Mutations in an antibody Fv against the transcriptional activator LysR

Target, LysR from Pseudomonadota: MKLRHLEIFYAVMTCGSLSRAAEALNISQPAASKALKSAEMRLGFTLFQRVRGKLLPTSEAITLFEKAQSIYQDLDNLRLLADNLARDPRAKITLGWSAKPGG

Starting Fv, with heavy chain (HC) and light chain (LC) each numbered sequentially: VH: EVQLVQSGAEVKKPGESLKISCKGSGYSFFGIEIGWVRQMPGKGLEWMGMIFPFISKSYYSEKFKVQVTISADKSISTAYLQWSSLKASDTAMYYCARPGDSYHIYLGYWGQGTLVTVSS VL: DIVMTQTPLSLSVTPGQPASISCRSSQSLLNSDGNTVLHWYLQKPGQSPQLLIYEVSNRASGVPDRFSGSGSGTDFTLKISRVEAEDVGVYYCMQTLTLILTFGQGTKVEIK

A model of the two together, with the target as the first chain:
């Protein structure tokens, strides 16, 4: 599953509707719907189902969402680390040094 | 248990800057939006805006979009509401709030409020 | 912005009697997912707001069944079947149709 598909799925789960998620990501609702359907095809299971006219997450979606929270946190931590390295002028000059993990 | 704990009351003068905070605990801060609500003395509730931490993007009601900045520090699970130059009309109670769950319930959890008083 | 209009703005009720609060939105609150995203909050004196009813008619956890919500489209009602002293405060309707949320003006409920 592509990170783009995970982002759209995550936004729908947090925003509580497809249209609010599309608004948050600054894409059209049809584009968001198509991407979510594409994610379901790649996963091999549905993420949302209609029950009596209401769109509800499946149990698989709830499980995936719980796991996605930690993955997104780690990706954000990695982006923050990369930004800090780019802002340190000495990072460009340091060759051959092995940095110890900071924790 | 989900909690939103806000910074303490502030007394400020017009023209000063201010940054108040809302710390989330008991849940994944990264995954859930945080919004801010203003209540002027004796008045009703006004939505100011929110931030989605996972995309680091804030959304403002038209009334507030140039008056405040909403931000977050994900490393300490904290959202902020910030003024660069306070006015006396900014005197109010400020609440942070988040959805009650990921899909169905909006503004199910509220902070205790931060009273901001702006006077000469 | 979606305008939310409450009536009445103030309500004085004898304990044990019913109360009814109306909320009207400037547009339908039915979203594309089939949910009507109208919610009710109570702010008791000196407290933060607390959720009472979500999506028109669903009571939040711990909310007594004397509170009920109804309505559709643009017209909504909160009813309290028997007002108790602890129900004093300001009641707000609020919508979550878009990323710009709006509250009604509030209805102050007092015991007379």
């Amino acid at each position: 599953m592509k990170l783009r598909h995970l982002e759209i799925f995550y936004a729908v789960m947090t925003c509580g509707s497809l249209s609010r998620a599309a608004e948050a990501l600054n894409i059209s609702q049809p584009a968001a719907s198509k991407a979510l359907k594409s994610a379901e095809m790649r996963l091999g299971f549905t993420l949302f189902q209609r029950v009596r006219g209401k769109l509800l997450p499946t149990s698989e979606a709830i499980t995936l969402f719980e796991k996605a929270q930690s993955i997104y946190q780690d990706l954000d931590n990695l982006r923050l680390l990369a930004d800090n390295l780019a802002r340190d002028p000495r990072a460009k000059i340091t060759l051959g040094w092995s940095a110890k993990p900071g924790g | 248990e989900v909690q939103l704990v806000q910074s303490g009351a502030e007394v400020k003068k017009p023209g000063e800057s201010l940054k108040i905070s809302c710390k989330g605990s008991g849940y994944s801060f990264f995954g859930i939006e945080i919004g801010w609500v203003r209540q002027m003395p004796g008045k009703g509730l006004e939505w100011m805006g929110m931030i989605f931490p996972f995309i680091s993007k804030s959304y403002y009601s038209e009334k507030f979009k140039v008056q405040v900045t909403i931000s977050a520090d994900k490393s300490i699970s904290t959202a902020y509401l910030q003024w660069s130059s306070l006015k006396a009309s900014d005197t109010a109670m400020y609440y942070c709030a988040r959805p009650g769950d990921s899909y169905h319930i909006y503004l199910g959890y509220w902070g205790q409020g931060t009273l901001v008083t702006v006077s000469s | 912005d979606i305008v939310m209009t409450q009536t009445p703005l103030s309500l004085s009720v004898t304990p044990g009697q019913p109360a009814s609060i109306s909320c009207r939105s400037s547009q339908s609150l039915l979203n594309s997912d089939g949910n009507t995203v109208l919610h009710w909050y109570l702010q008791k004196p000196g407290q933060s707001p607390q959720l009472l009813i979500y999506e028109v008619s669903n009571r939040a956890s711990g909310v007594p069944d004397r509170f009920s919500g109804s309505g559709s489209g643009t017209d909504f009602t909160l009813k309290i079947s028997r007002v108790e002293a602890e129900d004093v405060g300001v009641y707000y309707c609020m919508q979550t149709l878009t990323l710009i949320l709006t509250f009604g003006q509030g209805t102050k409920v007092e015991i007379k």

Every structure and effect described here is a computed prediction, and none has been confirmed by experiment.

1. All told, the design with threonine in place of HC Ile105 is predicted to bind more strongly. Isoleucine at this CDR-H3 position makes no lasting contact, whereas threonine rests against target Gly16 and Arg20, suggesting that a smaller, more polar side chain fits better. HC Tyr103 also gains a main-chain hydrogen bond with target Met13, and HC Ile55 meets target Ala24. The mutation is kept.

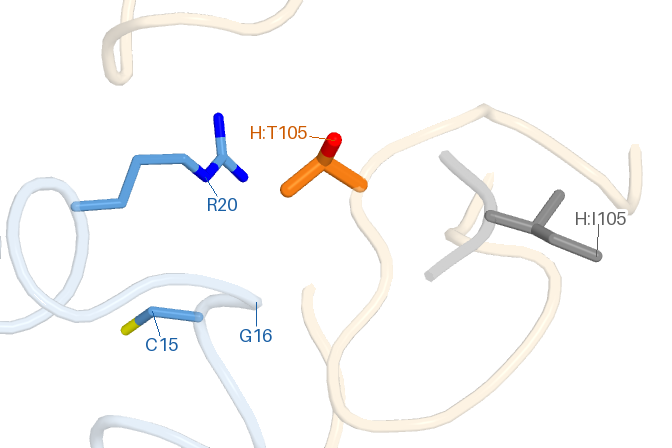
Threonine (orange) in place of HC Ile105 (gray, overlaid on the new pose), with target Cys15, Gly16 and Arg20 in blue. Here and below, any dashes link polar atoms that lie close in one sampled model; the text goes by what most predictions agree on, which may be fewer bonds.

2. The thing to know about proline in place of HC Ser102 is that it leaves the modelled interaction much as it was. Either residue in this CDR-H3 position lies against target Phe65. Serine stays.

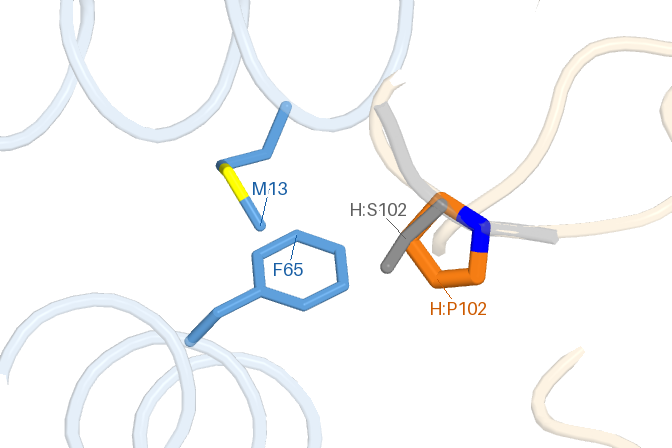
Proline in place of HC Ser102, beside target Met13 and Phe65.

3. With leucine in place of LC Asp33, the Fv is expected to be a far inferior binder. The CDR-L1 aspartate contacts target Ser17, pairs main chains with target Leu55 and hydrogen-bonds to the backbone of target Leu18. Leucine's side chain cannot make that last bond, a plausible cause, though this design yields no reliable pose to inspect. Aspartate stays.

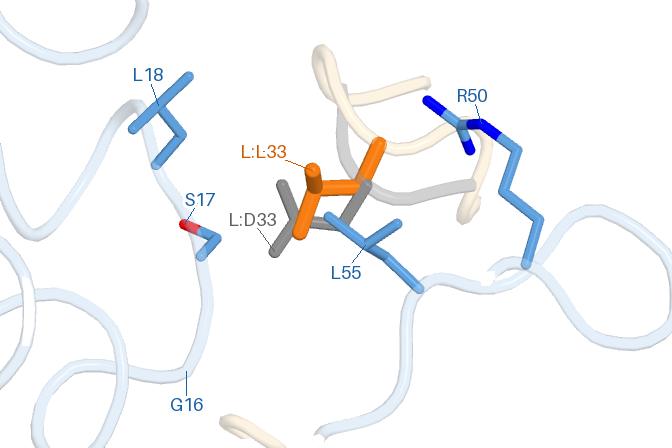
Leucine in place of LC Asp33, with target Ser17, Leu18 and Leu55.

4. Per the model, tyrosine in place of HC Phe54 together with threonine in place of HC His104 probably boosts affinity. In CDR-H2, the new ring keeps target Tyr10 but loses Ala11, and HC Ile55 leaves target Ala24. In CDR-H3, histidine grazes target Gly16, while threonine brushes the stretch from Met13 to Gly16. These contacts do not explain the gain, and neither mutation can be credited alone. Both are carried forward.

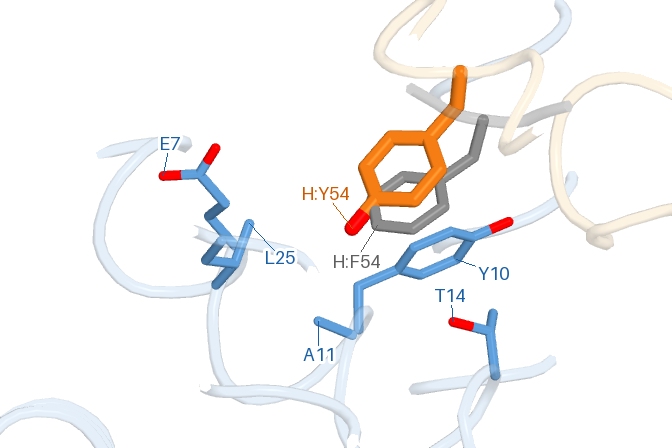
Tyrosine in place of HC Phe54, near target Tyr10, Ala11 and Thr14.

5. Proline in place of HC Ser102, on this new background, gives a design predicted to bind no differently overall. Target Phe65 is again the partner of both residues, and serine is retained.

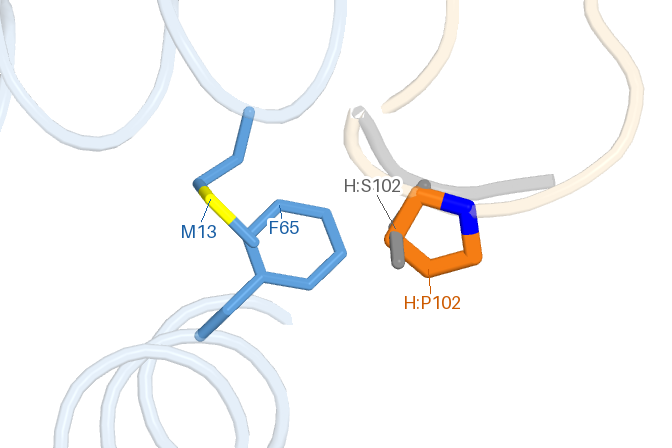
Target Met13 and Phe65 around proline in place of HC Ser102.

6. Alanine in place of LC Thr98 leaves the computed interaction essentially alone. This CDR-L3 residue hydrogen-bonds to target Arg20 through its own backbone, which alanine does too, so the threonine side chain appears dispensable. The best design so far is unchanged.

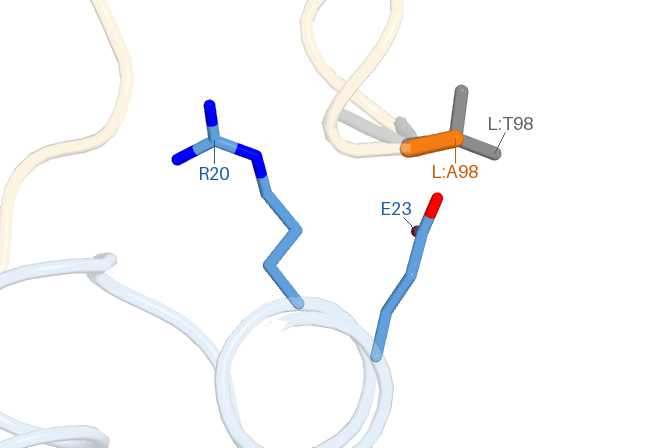
Alanine in place of LC Thr98, beside target Arg20 and Glu23.

7. With phenylalanine in place of HC Tyr103, the Fv is expected to prove a roughly equivalent binder. Both rings reach from CDR-H3 to target Val12, Met13, Gly16, Phe48, Leu55 and Pro57, and the main-chain bond with Met13 persists. The hydroxyl's bond to the target Leu55 backbone disappears, while the LC Thr96 backbone gains one to target Arg20. The ring seems to matter more than the hydroxyl in this largely nonpolar patch. Tyrosine stays.

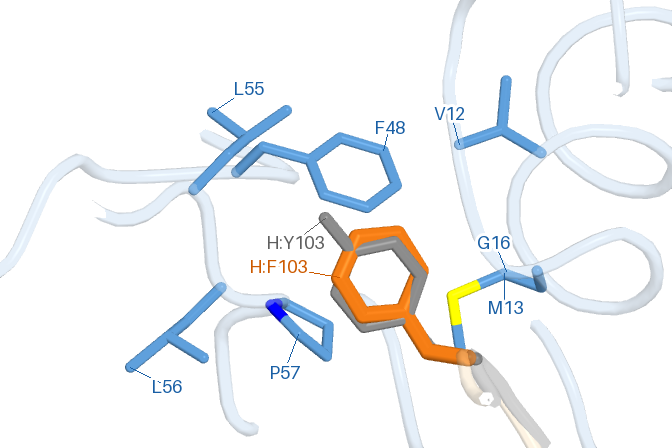
Phenylalanine in place of HC Tyr103, among target Val12, Met13, Phe48, Leu55 and Pro57.

8. Per the model, asparagine in place of HC Gly31 combined with tyrosine in place of LC Asp33 probably lowers affinity sharply. Beforehand, the CDR-H1 glycine's backbone bonds to target Tyr10, and the aspartate bonds to target Leu18, Arg50 and Leu55. Afterwards, the Fv cannot be placed with confidence. Losing the aspartate is a likely cause, given design 3, but the asparagine may contribute. Neither mutation is kept.

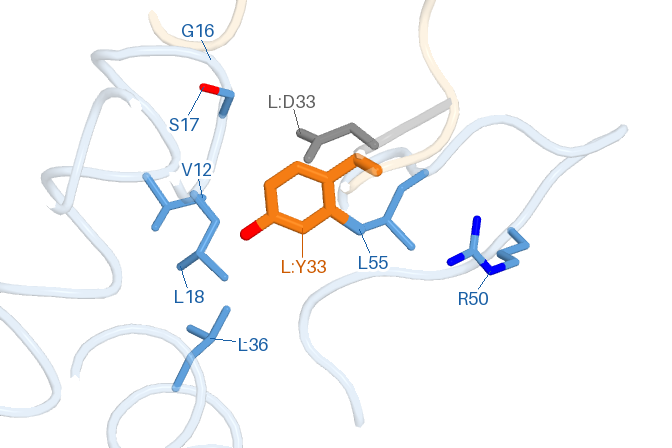
Tyrosine in place of LC Asp33, with target Ser17, Leu18, Arg50 and Leu55.

9. All told, the design with lysine in place of LC Gly34 is predicted to bind more weakly. The CDR-L1 glycine skims target Arg50, Gly53 and Lys54. Lysine skims only the first two, and LC Ser32 loses its backbone bond to target Arg50. Added positive charge may be unwelcome beside these basic residues, or the loop may need glycine's flexibility. Glycine stays.

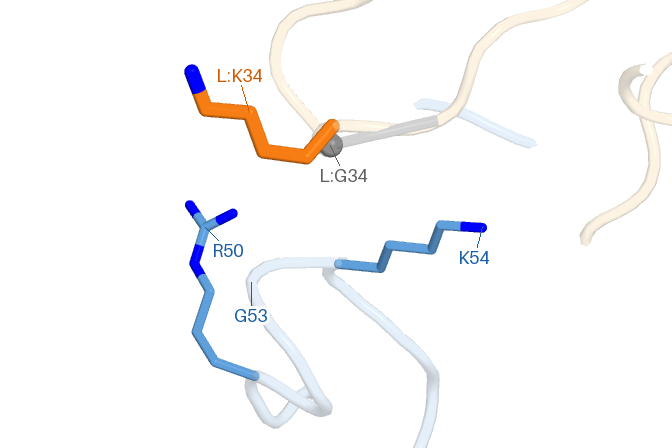
Lysine in place of LC Gly34, near target Arg50, Gly53 and Lys54.

10. The thing to know about phenylalanine in place of HC Ile32 is that it strengthens the modelled interaction. Isoleucine lightly touches target Thr14 and Gln69, and phenylalanine only Gln69. However, HC Ser28 now settles against target Gln69, and the HC Phe30 backbone bonds to target Tyr10. The larger residue may therefore act indirectly, by positioning CDR-H1. This becomes the best design so far.

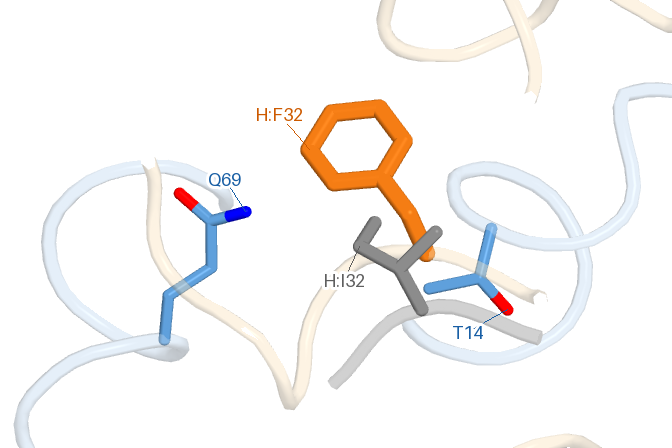
Phenylalanine in place of HC Ile32, beside target Thr14 and Gln69.

11. With asparagine in place of HC Phe30, the Fv is expected to be a comparable binder. The CDR-H1 ring's packing against target Tyr72, Gln73 and Asp76 gives way to a hydrogen bond with Asp76. The backbone bond to target Tyr10 survives and HC Gly31 adds another, so polar contacts may offset the lost packing. The mutation is not adopted.

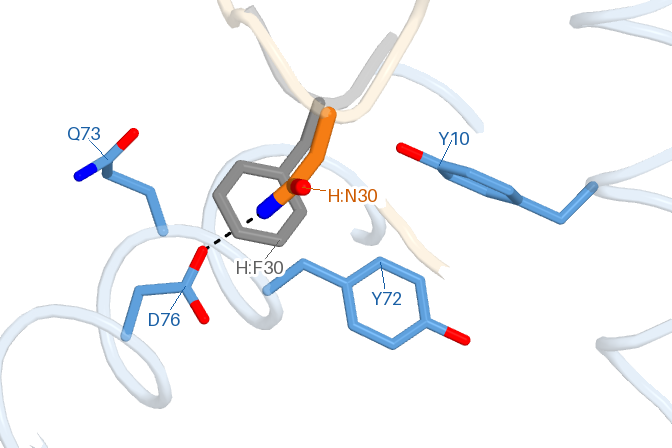
Asparagine in place of HC Phe30, with target Tyr10, Tyr72, Gln73 and Asp76.

12. Per the model, leucine in place of HC Phe30 probably does not alter affinity. Leucine preserves the contacts with target Tyr10, Tyr72 and Gln73 but not Asp76. HC Tyr54 shifts from target Thr14 to Tyr72, and the backbones of HC Gly31 and LC Thr96 gain bonds to target Tyr10 and Arg20, respectively. An aromatic ring seems optional here, though phenylalanine stays.

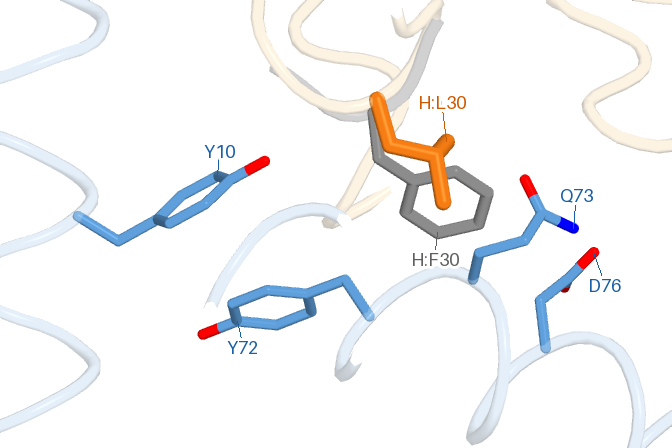
Leucine in place of HC Phe30, with target Tyr10, Tyr72, Gln73 and Asp76.

13. The design with isoleucine in place of LC Asp33 is, all told, predicted to bind far more weakly. Isoleucine preserves the packing against target Ser17 and Leu55 and the main-chain pairing with Leu55, but not the bond to the Leu18 backbone. LC Ser32 also loses its bonds to target Gln29 and Arg50. New bonds from LC Asn35 to target Lys54 and LC Thr96 to target Arg20 do not compensate, suggesting that the carboxylate anchors CDR-L1. Aspartate stays.

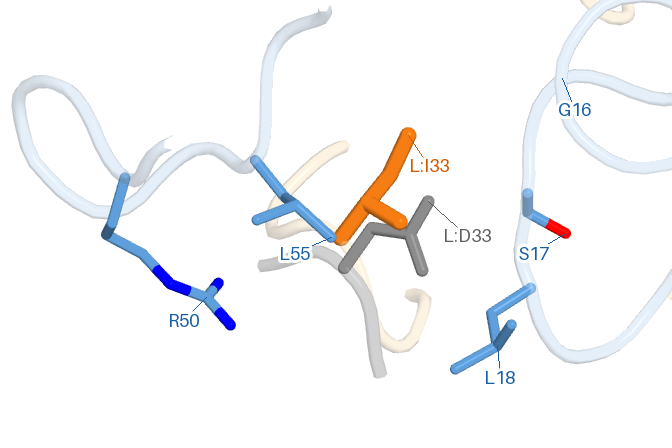
Isoleucine in place of LC Asp33, among target Ser17, Leu18, Arg50 and Leu55.

14. Proline in place of HC Ser102, now alongside HC Phe32, strengthens the predicted interaction. Proline meets target Phe65 just as serine does. Elsewhere, HC Tyr54 trades target Thr14 for Tyr72, and HC Phe52 leaves target Ala24. The contacts offer no clear explanation. Since only HC Phe32 distinguishes this from design 5, stiffening CDR-H3 may pay off only in its company. The mutation is kept.

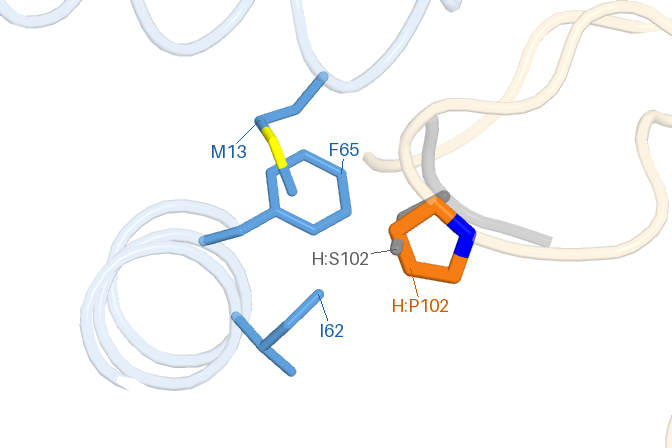
Proline in place of HC Ser102, near target Met13, Ile62 and Phe65.

15. With tyrosine in place of HC Thr105 and lysine in place of LC Ser32, the Fv is expected to prove a far inferior binder. Tyrosine keeps target Arg20 but exchanges Gly16 for Cys15. Lysine loses serine's backbone bond to target Arg50, merely grazing that residue and Gln29. The contacts gained in design 10 vanish, as does that of HC Tyr54 with target Tyr72, although others form with target Thr14, Ala24 and Phe65. Crowding by tyrosine, repulsion between lysine and target Arg50, or both could be responsible. Neither mutation is kept.

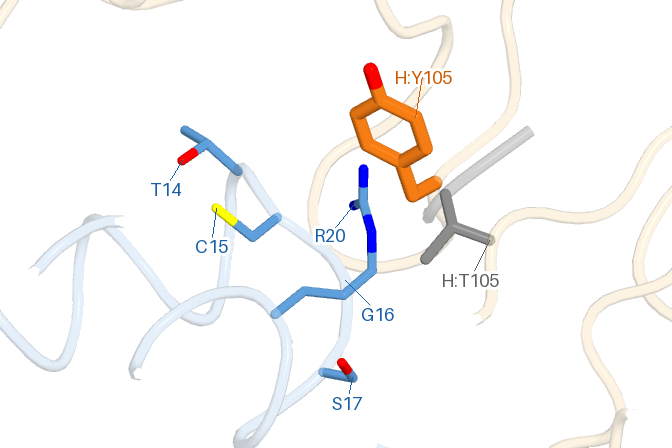
Tyrosine in place of HC Thr105, beside target Cys15, Gly16 and Arg20.

The best design overall is design 14, which carries HC Phe32, Tyr54, Pro102, Thr104 and Thr105 with an unchanged LC. It is predicted to bind far more strongly than the starting Fv, and its interface is modelled with confidence.

Final sequence: VH: EVQLVQSGAEVKKPGESLKISCKGSGYSFFGFEIGWVRQMPGKGLEWMGMIFPYISKSYYSEKFKVQVTISADKSISTAYLQWSSLKASDTAMYYCARPGDPYTTYLGYWGQGTLVTVSS VL: DIVMTQTPLSLSVTPGQPASISCRSSQSLLNSDGNTVLHWYLQKPGQSPQLLIYEVSNRASGVPDRFSGSGSGTDFTLKISRVEAEDVGVYYCMQTLTLILTFGQGTKVEIK

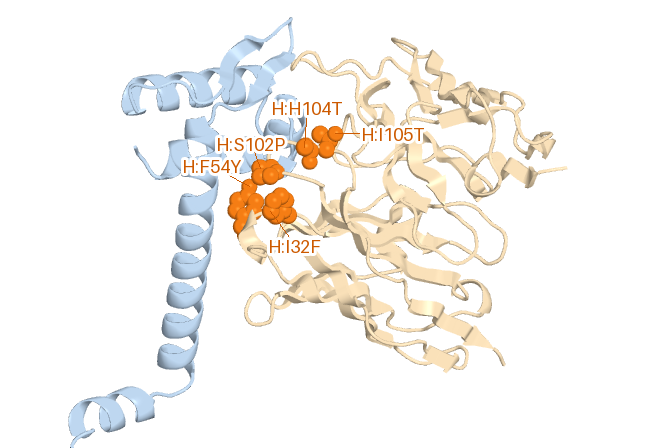
The whole final complex, with the target pale blue, the Fv pale orange and side chains that differ from the start as orange spheres.

The predictions favor aspartate at LC 33, bonded to the target Leu18 backbone, and an aromatic ring at HC 103, where tyrosine and phenylalanine serve alike against target Met13, Phe48 and Pro57. They also favor small, polar threonine at HC 105, phenylalanine at HC 32, proline at HC 102 once that phenylalanine is present, and HC Tyr54 and Thr104 as a pair. Salt bridges from HC Glu33 to target Arg20 and HC Lys74 to target Asp76 appear in both the starting and final models, though their worth is untested. HC 30 tolerates leucine or asparagine, and LC 98 tolerates alanine. The predictions argue against hydrophobic replacements at LC 33, lysine at LC 34, and the combination of tyrosine at HC 105 with lysine at LC 32.